Target, a YqaJ viral recombinase domain-containing protein from Araneus ventricosus: MSEAACDEALRKTKSQHKCKLWHELRYGCITASKAYESAQCQTMHGSLVDCILGVSSLKDTNAMKCGKKLEHEVRQLVEKKLGVVIQQCGFHTSPDRPIMGASPDGLSDEYVYEIKCPTSEKAMKNCIVSDGNVVTQHYAQIQMQMYFAKKQKGLFCVANRDFESSKKISMHLVNFDAIFCEELMEKCTKFWETAIFSVLEHYK

Starting design, a helical minibinder of 76 residues: MSKKEKYVFFLKELYKMYRKVSKYKKNKKAADLAWRIIFLFRKVVKSLIEDEDNVDELEDKVEELAEEVEEFLEKQ

Backbone model:
Amino acid sequence: MSEAACDEALRKTKSQHKCKLWHELRYGCITASKAYESAQCQTMHGSLVDCILGVSSLKDTNAMKCGKKLEHEVRQLVEKKLGVVIQQCGFHTSPDRPIMGASPDGLSDEYVYEIKCPTSEKAMKNCIVSDGNVVTQHYAQIQMQMYFAKKQKGLFCVANRDFESSKKISMHLVNFDAIFCEELMEKCTKFWETAIFSVLEHYK
Amino acid sequence: MSKKEKYVFFLKELYKMYRKVSKYKKNKKAADLAWRIIFLFRKVVKSLIEDEDNVDELEDKVEELAEEVEEFLEKQ
């Protein structure tokens, strides 16, 4: 795909999961949300490979369903606090990384946005480490989102567990780390190539 | 050849093409070919797994891409 074709695909996929093209472009891709797990994976067979290849789907959980319900309200609050408009964006691709892509939760001139709405103490601890840093899995996700959206900054936004009543959120700035992101994408590429060979062996 | 055997054959050919063109990392044409090879590879994998009836269409696309890859490699 050329740069122009990537830009057109981005425009056509703004509705995300409601768009057939959005699903077709993601088929067989390592998306930003799966990047850390893919980079750490050493098995050639398993649920992660099946999910990437579109063989199986992840179940929605009650935590995930609640997160989707609240995301709009959190986005509006972030817009108010920052004085910006956060645009919905589609699937970002790049000619340089044909097996990868990203769909941030939102985009503004300066930032990509990733929004988490944890519903339990365990889910909350899986977002932010006790020293205030973003958990590495989510850090990797937002790094790839910044790469594909061509942004130098990202905001990792975590709604408090009682957000529906408290309206409290925390915002965590993440600066683009080109070295980390390059190493992550190289590991993802190696995993993807290994997984493809495994598929060929399975269907002999 | 069965439908599944044809899909596996297409995957093997696409993988060979990918390895050949990916050696030319700074070349714009090689990058375009690599992207198109991977995109077609994903379509063939989908058809194999979901048992879709796309053999003739995918064969035509694989053959067309193979010709472009061979032309590229001859100029290198």
């Amino acid at each position: 795909m050329s740069e122009a074709a990537c830009d057109e695909a981005l425009r056509k996929t703004k509705s995300q999961h409601k768009c057939k093209l959005w699903h077709e472009l993601r088929y067989g891709c390592i998306t930003a949300s799966k990047a850390y797990e893919s980079a750490q994976c050493q098995t050639m067979h398993g649920s992660l490979v099946d999910c990437i290849l579109g063989v199986s789907s992840l179940k929605d959980t009650n935590a995930m369903k609640c997160g989707k319900k609240l995301e709009h309200e959190v986005r509006q609050l972030v817009e108010k606090k920052l004085g910006v408009v956060i645009q919905q964006c589609g699937f970002h691709t790049s000619p340089d990384r044909p097996i990868m892509g990203a769909s941030p939760d939102g985009l503004s001139d300066e930032y990509v946005y990733e929004i988490k709405c944890p519903t339990s103490e365990k889910a909350m601890k899986n977002c932010i480490v006790s020293d205030g840093n973003v958990v590495t899995q989510h850090y990797a996700q937002i790094q790839m989102q910044m790469y594909f959206a061509k942004k130098q900054k990202g905001l990792f936004c975590v709604a408090n567990r009682d957000f529906e009543s408290s309206k409290k959120i925390s915002m965590h700035l993440v600066n683009f780390d080109a070295i980390f992101c390059e190493e992550l994408m190289e590991k993802c590429t190696k995993f993807w190539e290994t997984a493809i060979f495994s598929v060929l062996e399975h269907y002999k | 050849m069965s439908k599944k055997e044809k899909y596996v054959f297409f995957l093997k050919e696409l993988y060979k093409m990918y390895r050949k063109v990916s050696k030319y990392k700074k070349n714009k044409k090689a990058a375009d070919l690599a992207w198109r090879i991977i995109f077609l590879f994903r379509k063939v994998v989908k058809s194999l797994i979901e048992d879709e009836d796309n053999v003739d269409e995918l064969e035509d696309k694989v053959e067309e891409l193979a010709e472009e890859v061979e032309e590229f490699l001859e100029k290198q």

The site on the target combined helices and loops. It included a helical stretch bearing W192, E193, I196, F197 and L200, a loop running from T93 to M100, the N-terminal residues, and a patch formed by E24 to C29 and L53 to V55. Every structure and binding effect described here was computed, not measured.

Under the K12R/K20E mutant, interaction with the target was predicted to be essentially unaffected. The starting design had no reliably modelled position on the target, so there were no earlier contacts for comparison. In the binder's first helix, R12 lay against target L200, while E20 found no lasting partner. Neither mutation was kept.

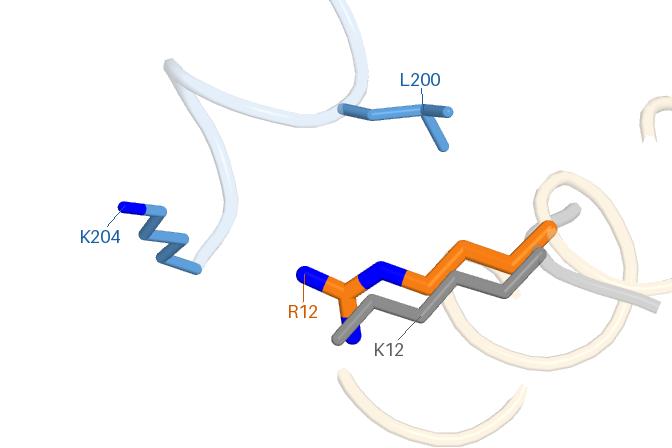
K12R beside target L200 and K204, with the old side chain gray, the new one orange and target residues blue. Here and below, any dashes link polar atoms that lie close in one sampled model; some don't hold up in repeat predictions, and the text doesn't count them.

Once W35F/V45A was introduced, the computed interaction persisted much as before. Both mutations made hydrophobic side chains in the binder's second helix smaller. The binder's placement remained uncertain, and the starting design was retained.

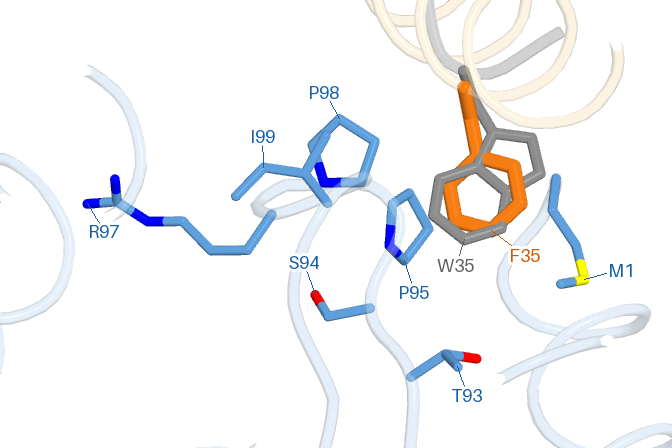
W35F with target M1, T93, S94, P95 and P98.

The predicted outcome of Y18L/L48M for engagement of the target was a loss. The mutant removed an aromatic ring from the first helix and put a more flexible side chain in the second. Neither design docked convincingly, so contacts could not explain the decline.

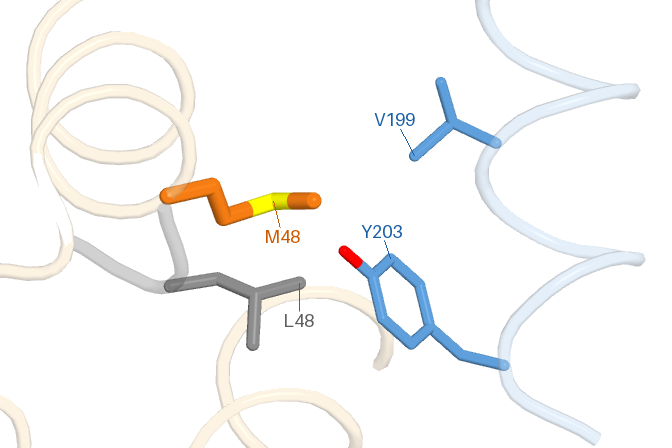
L48M with target V199 and Y203.

It seemed that D56E/K61M left predicted affinity about where it was. These mutations lengthened an acidic side chain and removed a positive charge in the binder's third helix. No dependable binding arrangement emerged, and both were set aside.

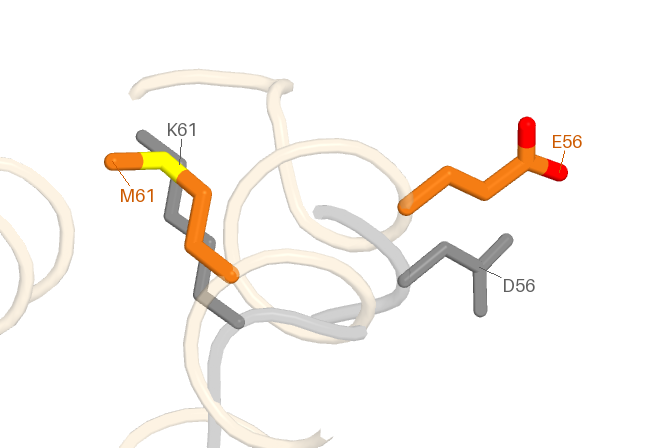
D56E/K61M, with no target residue close enough to be drawn.

For modelled binding to the target, R42S/L48V was detrimental. In the second helix, a long, charged arginine became a small serine, and leucine became valine, which is generally less suited to helices. Either could have mattered, but the complex was too uncertain to show a cause.

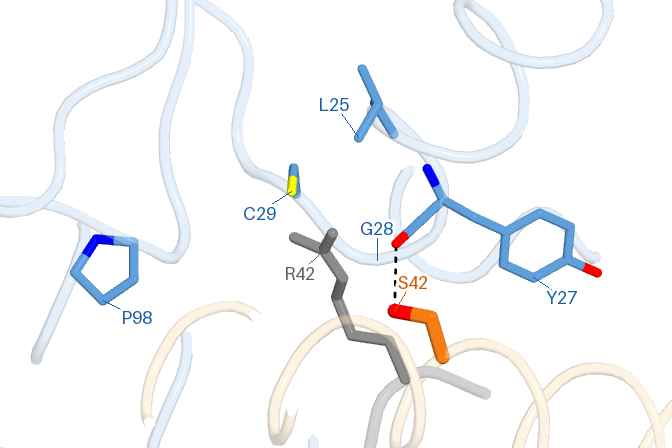
R42S with target L25, Y27, G28, C29 and P98.

With Y18I/L48I, interaction with the target was expected to be about the same as for the starting design. Placing a branched, hydrophobic isoleucine in each of the first two helices did not settle the binder's position, and the pair was not adopted.

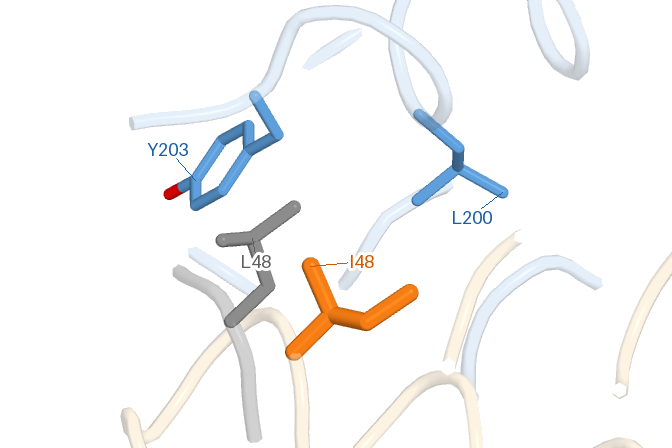
L48I with target L200 and Y203.

After D32E/I38V was introduced, the predicted interaction remained largely unaltered. Both mutations in the second helix were conservative, adding a carbon to an acid and removing one from a hydrophobic side chain. The docking stayed unresolved, and the starting sequence stood.

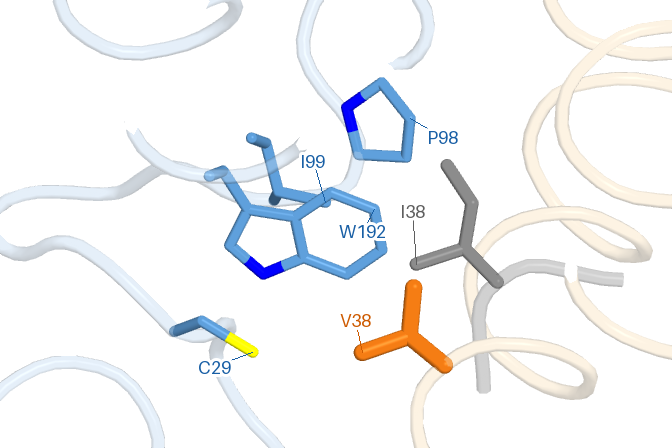
I38V with target C29, P98, I99 and W192.

The computed result of V8Y/R42Y was a loss of engagement. The mutant put a bulky tyrosine in each of the first two helices and removed the charge at binder position 42. Both mutants lacking R42 had now fared worse, which hinted that the arginine was useful, although neither isolated it or offered trustworthy contacts.

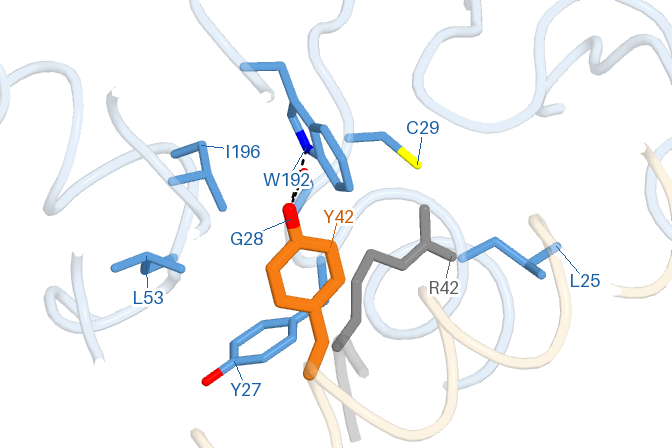
R42Y with target L25, Y27, C29, L53, W192 and I196.

It appeared that A31K/V45L left predicted affinity higher. The binder now took up a defined position, with the two mutations toward opposite ends of its second helix. K31 formed a salt bridge with target D96, something the short, neutral alanine could not do. L45, longer than the valine it replaced, brushed target Y27, L53 and V199. A charge pair at one end and a hydrophobic contact at the other plausibly helped to seat the helix, although their contributions could not be separated. This mutant became the best design so far.

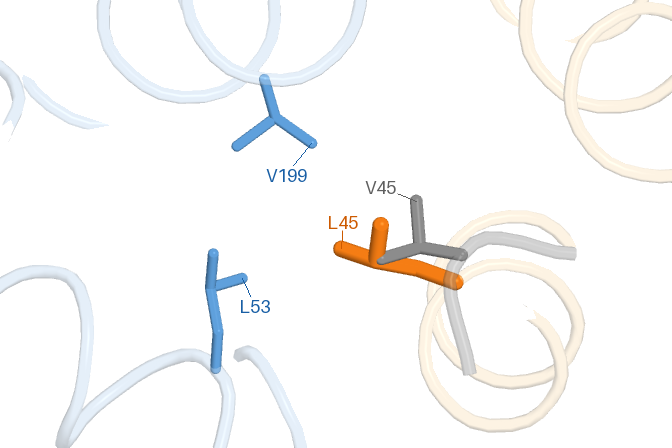
V45L with target L53 and V199.

For predicted binding, K43R/I49K was detrimental. Binder K43 had grazed target E24, whereas R43 held no consistent contact. Binder I49 had lightly met target Y27 and L53, and K49 exchanged these for a marginal contact with target D50. Elsewhere, binder F39 lost its packing against target L25, and binder R42 lost a hydrogen bond to the backbone of target P98. A charge beside a largely hydrophobic patch may have disturbed the second helix more widely. The pair was discarded.

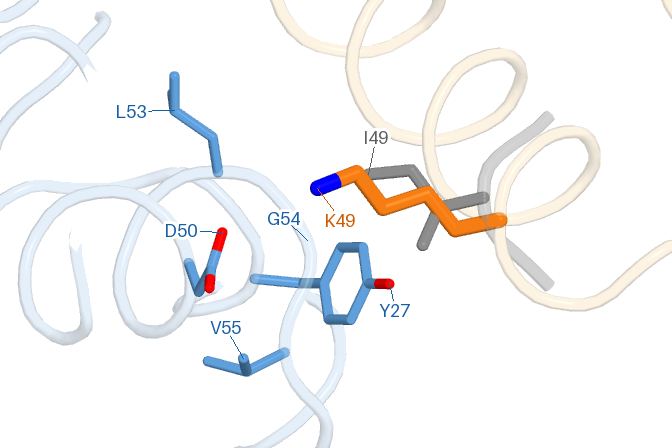
I49K with target Y27, D50, L53, G54 and V55.

Under W35F/I38Q, interaction with the target was predicted to be disfavoured. Binder W35 had rested against target M1, T93, P95 and P98 and hydrogen-bonded to the backbone of S94, while binder I38 had nestled against target P98, I99 and W192. The mutant could no longer be placed with confidence. Phenylalanine lacks the hydrogen-bond donor of tryptophan, and glutamine brought a polar amide to a nonpolar surface, so either mutation might have been responsible. Neither was carried forward from this mutant.

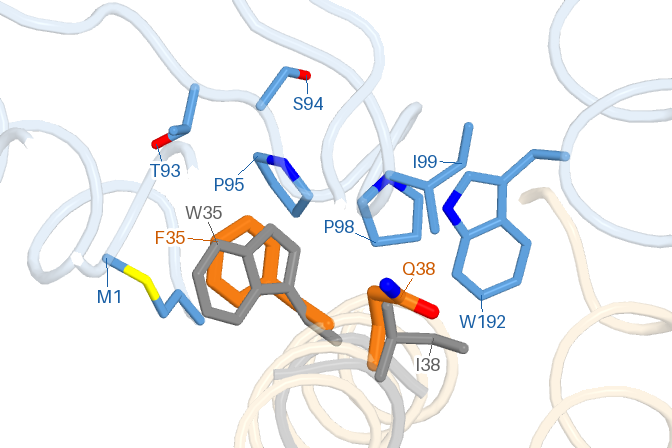
W35F/I38Q with target M1, T93, S94, P95, P98, I99 and W192.

Once K12R/V21A was introduced, the modelled interaction persisted with little change. Binder R12 lay more fully against target L200 than the lysine had, and binder position 21 made no stable contact as either valine or alanine. The closer packing brought no evident net gain, so A31K/V45L remained the best design so far.

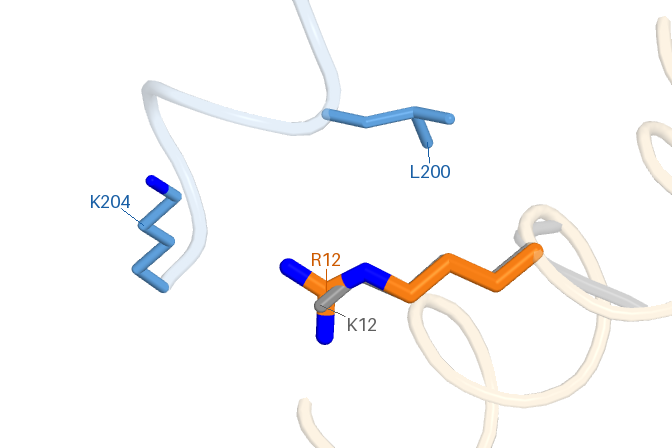
K12R with target L200 and K204.

The predicted outcome of Y15F/F39M for engagement of the target was a large improvement. In the first helix, Y15 had only skimmed target E193, but F15 settled among W192, E193, I196, F197 and L200. Phenylalanine is tyrosine without the hydroxyl, a group that is costly to bury without a partner, so its removal probably let the ring enter this mostly hydrophobic surface. In the second helix, F39 had pressed against target L25, whereas M39 made only light contact with L25 and P98.

The interface also shifted elsewhere. Binder Y18 gained packing against target W192, and binder W35 gained target S2 and C6 while giving up M1 and its hydrogen bond to the S94 backbone. Binder D32 lost its hydrogen bond to the backbone of target M1. The contacts pointed to F15 as the likelier source of the gain, but it was not tested alone. Both mutations joined the best design so far.

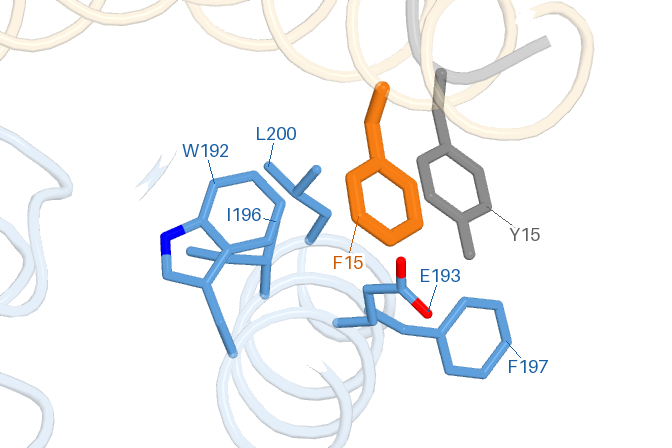
Y15F with target W192, E193, I196, F197 and L200.

It seemed that L11I/K12R left computed affinity much lower. Both binder positions still lay against target L200, but the hydrogen bond from K12 to the backbone of target Y203 gave way to one from R12 to the backbone of L200. Packing was lost between binder F15 and target F197, binder Y18 and target E193, and binder W35 and target S94. Isoleucine branches closer to the backbone than leucine and may have displaced the first helix. Alternatively, K12R, though tolerated in earlier pairs, may have become costly now that the lysine had a hydrogen bond to lose. L11 and K12 were retained.

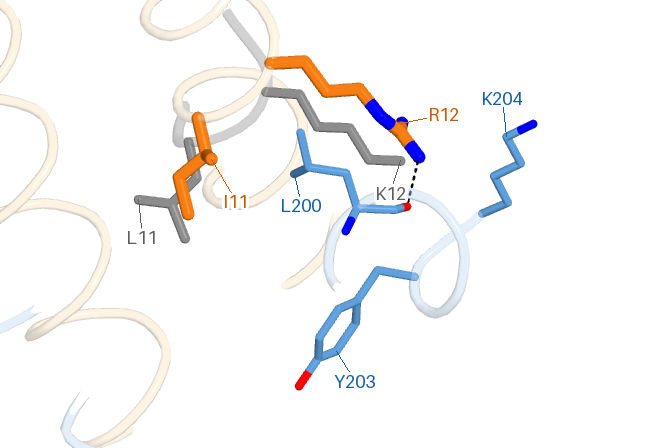
L11I/K12R with target L200, Y203 and K204.

For modelled binding to the target, R19L/W35F was beneficial. Binder R19 had made only glancing contact with target E193 despite their opposite charges, whereas L19 packed against it, presumably along the nonpolar part of the glutamate. Binder F35 kept the tryptophan's contacts with target S2, C6, S94 and P98 and exchanged T93 for P95. Nearby, binder D32 gained a hydrogen bond to target S2.

Because W35 had already lost its hydrogen bond in this background, the smaller ring may have had little to sacrifice. The result also cast suspicion on I38Q in the earlier W35F/I38Q mutant, although the backgrounds differed. Both R19L and W35F entered the best design so far, with no way to divide the credit.

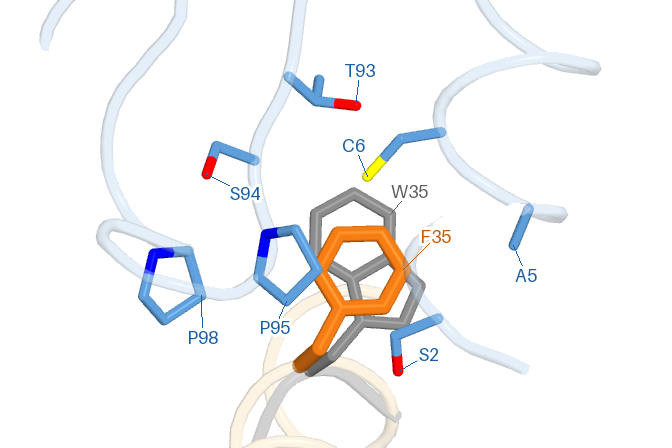
W35F with target S2, A5, C6, T93, S94, P95 and P98.

Under L45V/I49D, interaction with the target was predicted to be strongly disfavoured. Binder L45 had covered target Y27 and L53, and the shorter V45 met Y27 and I52 instead. Binder I49 had lain across target Y27, G54 and V55. D49 hydrogen-bonded to target Y27 and contacted target Y27, V49 and L53, leaving G54 and V55 behind. The new hydrogen bond probably could not repay the cost of placing a carboxylate among hydrophobic residues while shrinking its neighbour. The mutant was rejected.

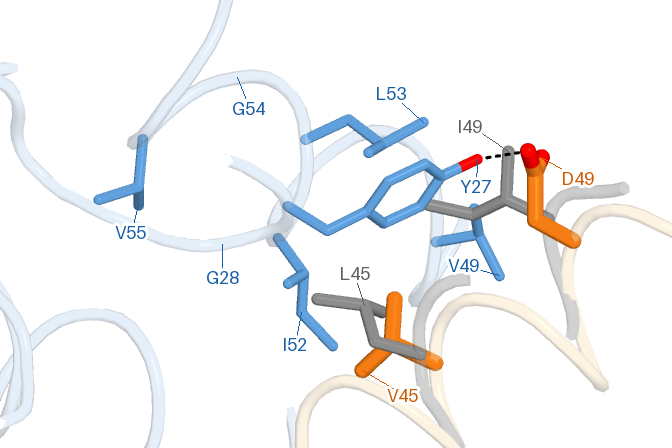
L45V/I49D with target Y27, V49, I52, L53, G54 and V55.

Once F15M/R42L was introduced, the predicted interaction weakened sharply, and the binder no longer had a well-defined position. A flexible methionine replaced the ring that had fitted among target W192, E193, I196, F197 and L200. Binder R42 had hydrogen-bonded to the backbones of target L25, Y27 and P98 while lying along L25, Y27 and C29, and a leucine side chain could supply none of those hydrogen bonds. The mutant had probably removed an anchor from each of the first two helices, although the share due to each was unknown. It was not kept.

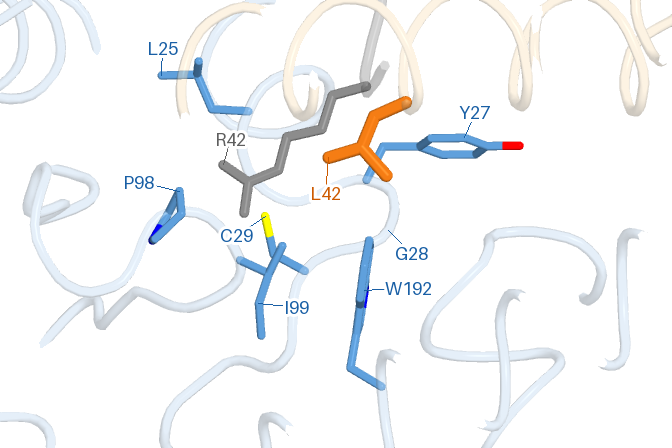
R42L with target L25, Y27, C29, P98, I99 and W192.

The best design overall carried Y15F/R19L/A31K/W35F/F39M/V45L and was predicted to bind far better than the starting design.

Final design: MSKKEKYVFFLKELFKMYLKVSKYKKNKKAKDLAFRIIMLFRKVLKSLIEDEDNVDELEDKVEELAEEVEEFLEKQ

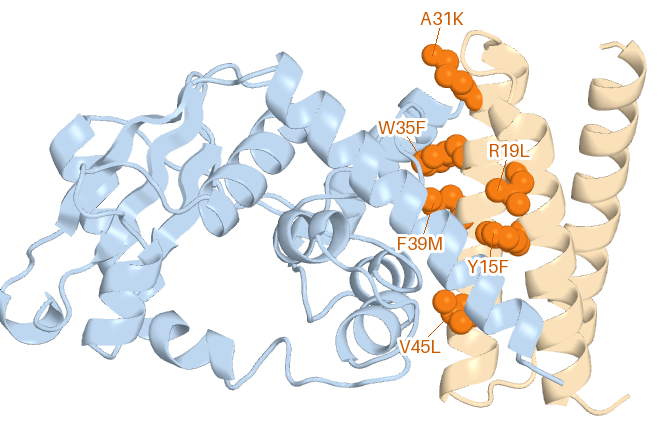
The whole final complex, with the target pale blue, the binder pale orange and the side chains that differ from the start shown as orange spheres.

For this target, the predictions favoured an interface carried by two binder helices. On the first, they favoured phenylalanine at position 15 against the hydrophobic surface from target W192 to L200. Around it, binder L11 and K12 met target L200, binder V8 and K12 engaged target Y203, and binder Y18 and L19 lay against target E193. On the second helix, the preferred design had a positive charge at position 31 for target D96, a hydrogen-bonding D32 for target S2, and an aromatic ring at 35 against target P95 and P98. Hydrophobic I38 and F41 covered target W192, and arginine at 42 bonded to the target backbone. Leucine at 45 and isoleucine at 49 met the patch around target Y27, supported by binder K43, K46 and E50 at target E24 and Y27.

Because the mutations came in pairs, the lessons for single positions remained inferences. With that limit, the predictions argued against a charge at binder position 49, a polar residue at 38, a shorter side chain at 45, disturbing the L11 and K12 pair, and replacing F15 or R42. They favoured closely fitted nonpolar side chains on the target's hydrophobic patches, with polar groups placed where a backbone atom or a complementary side chain could receive them.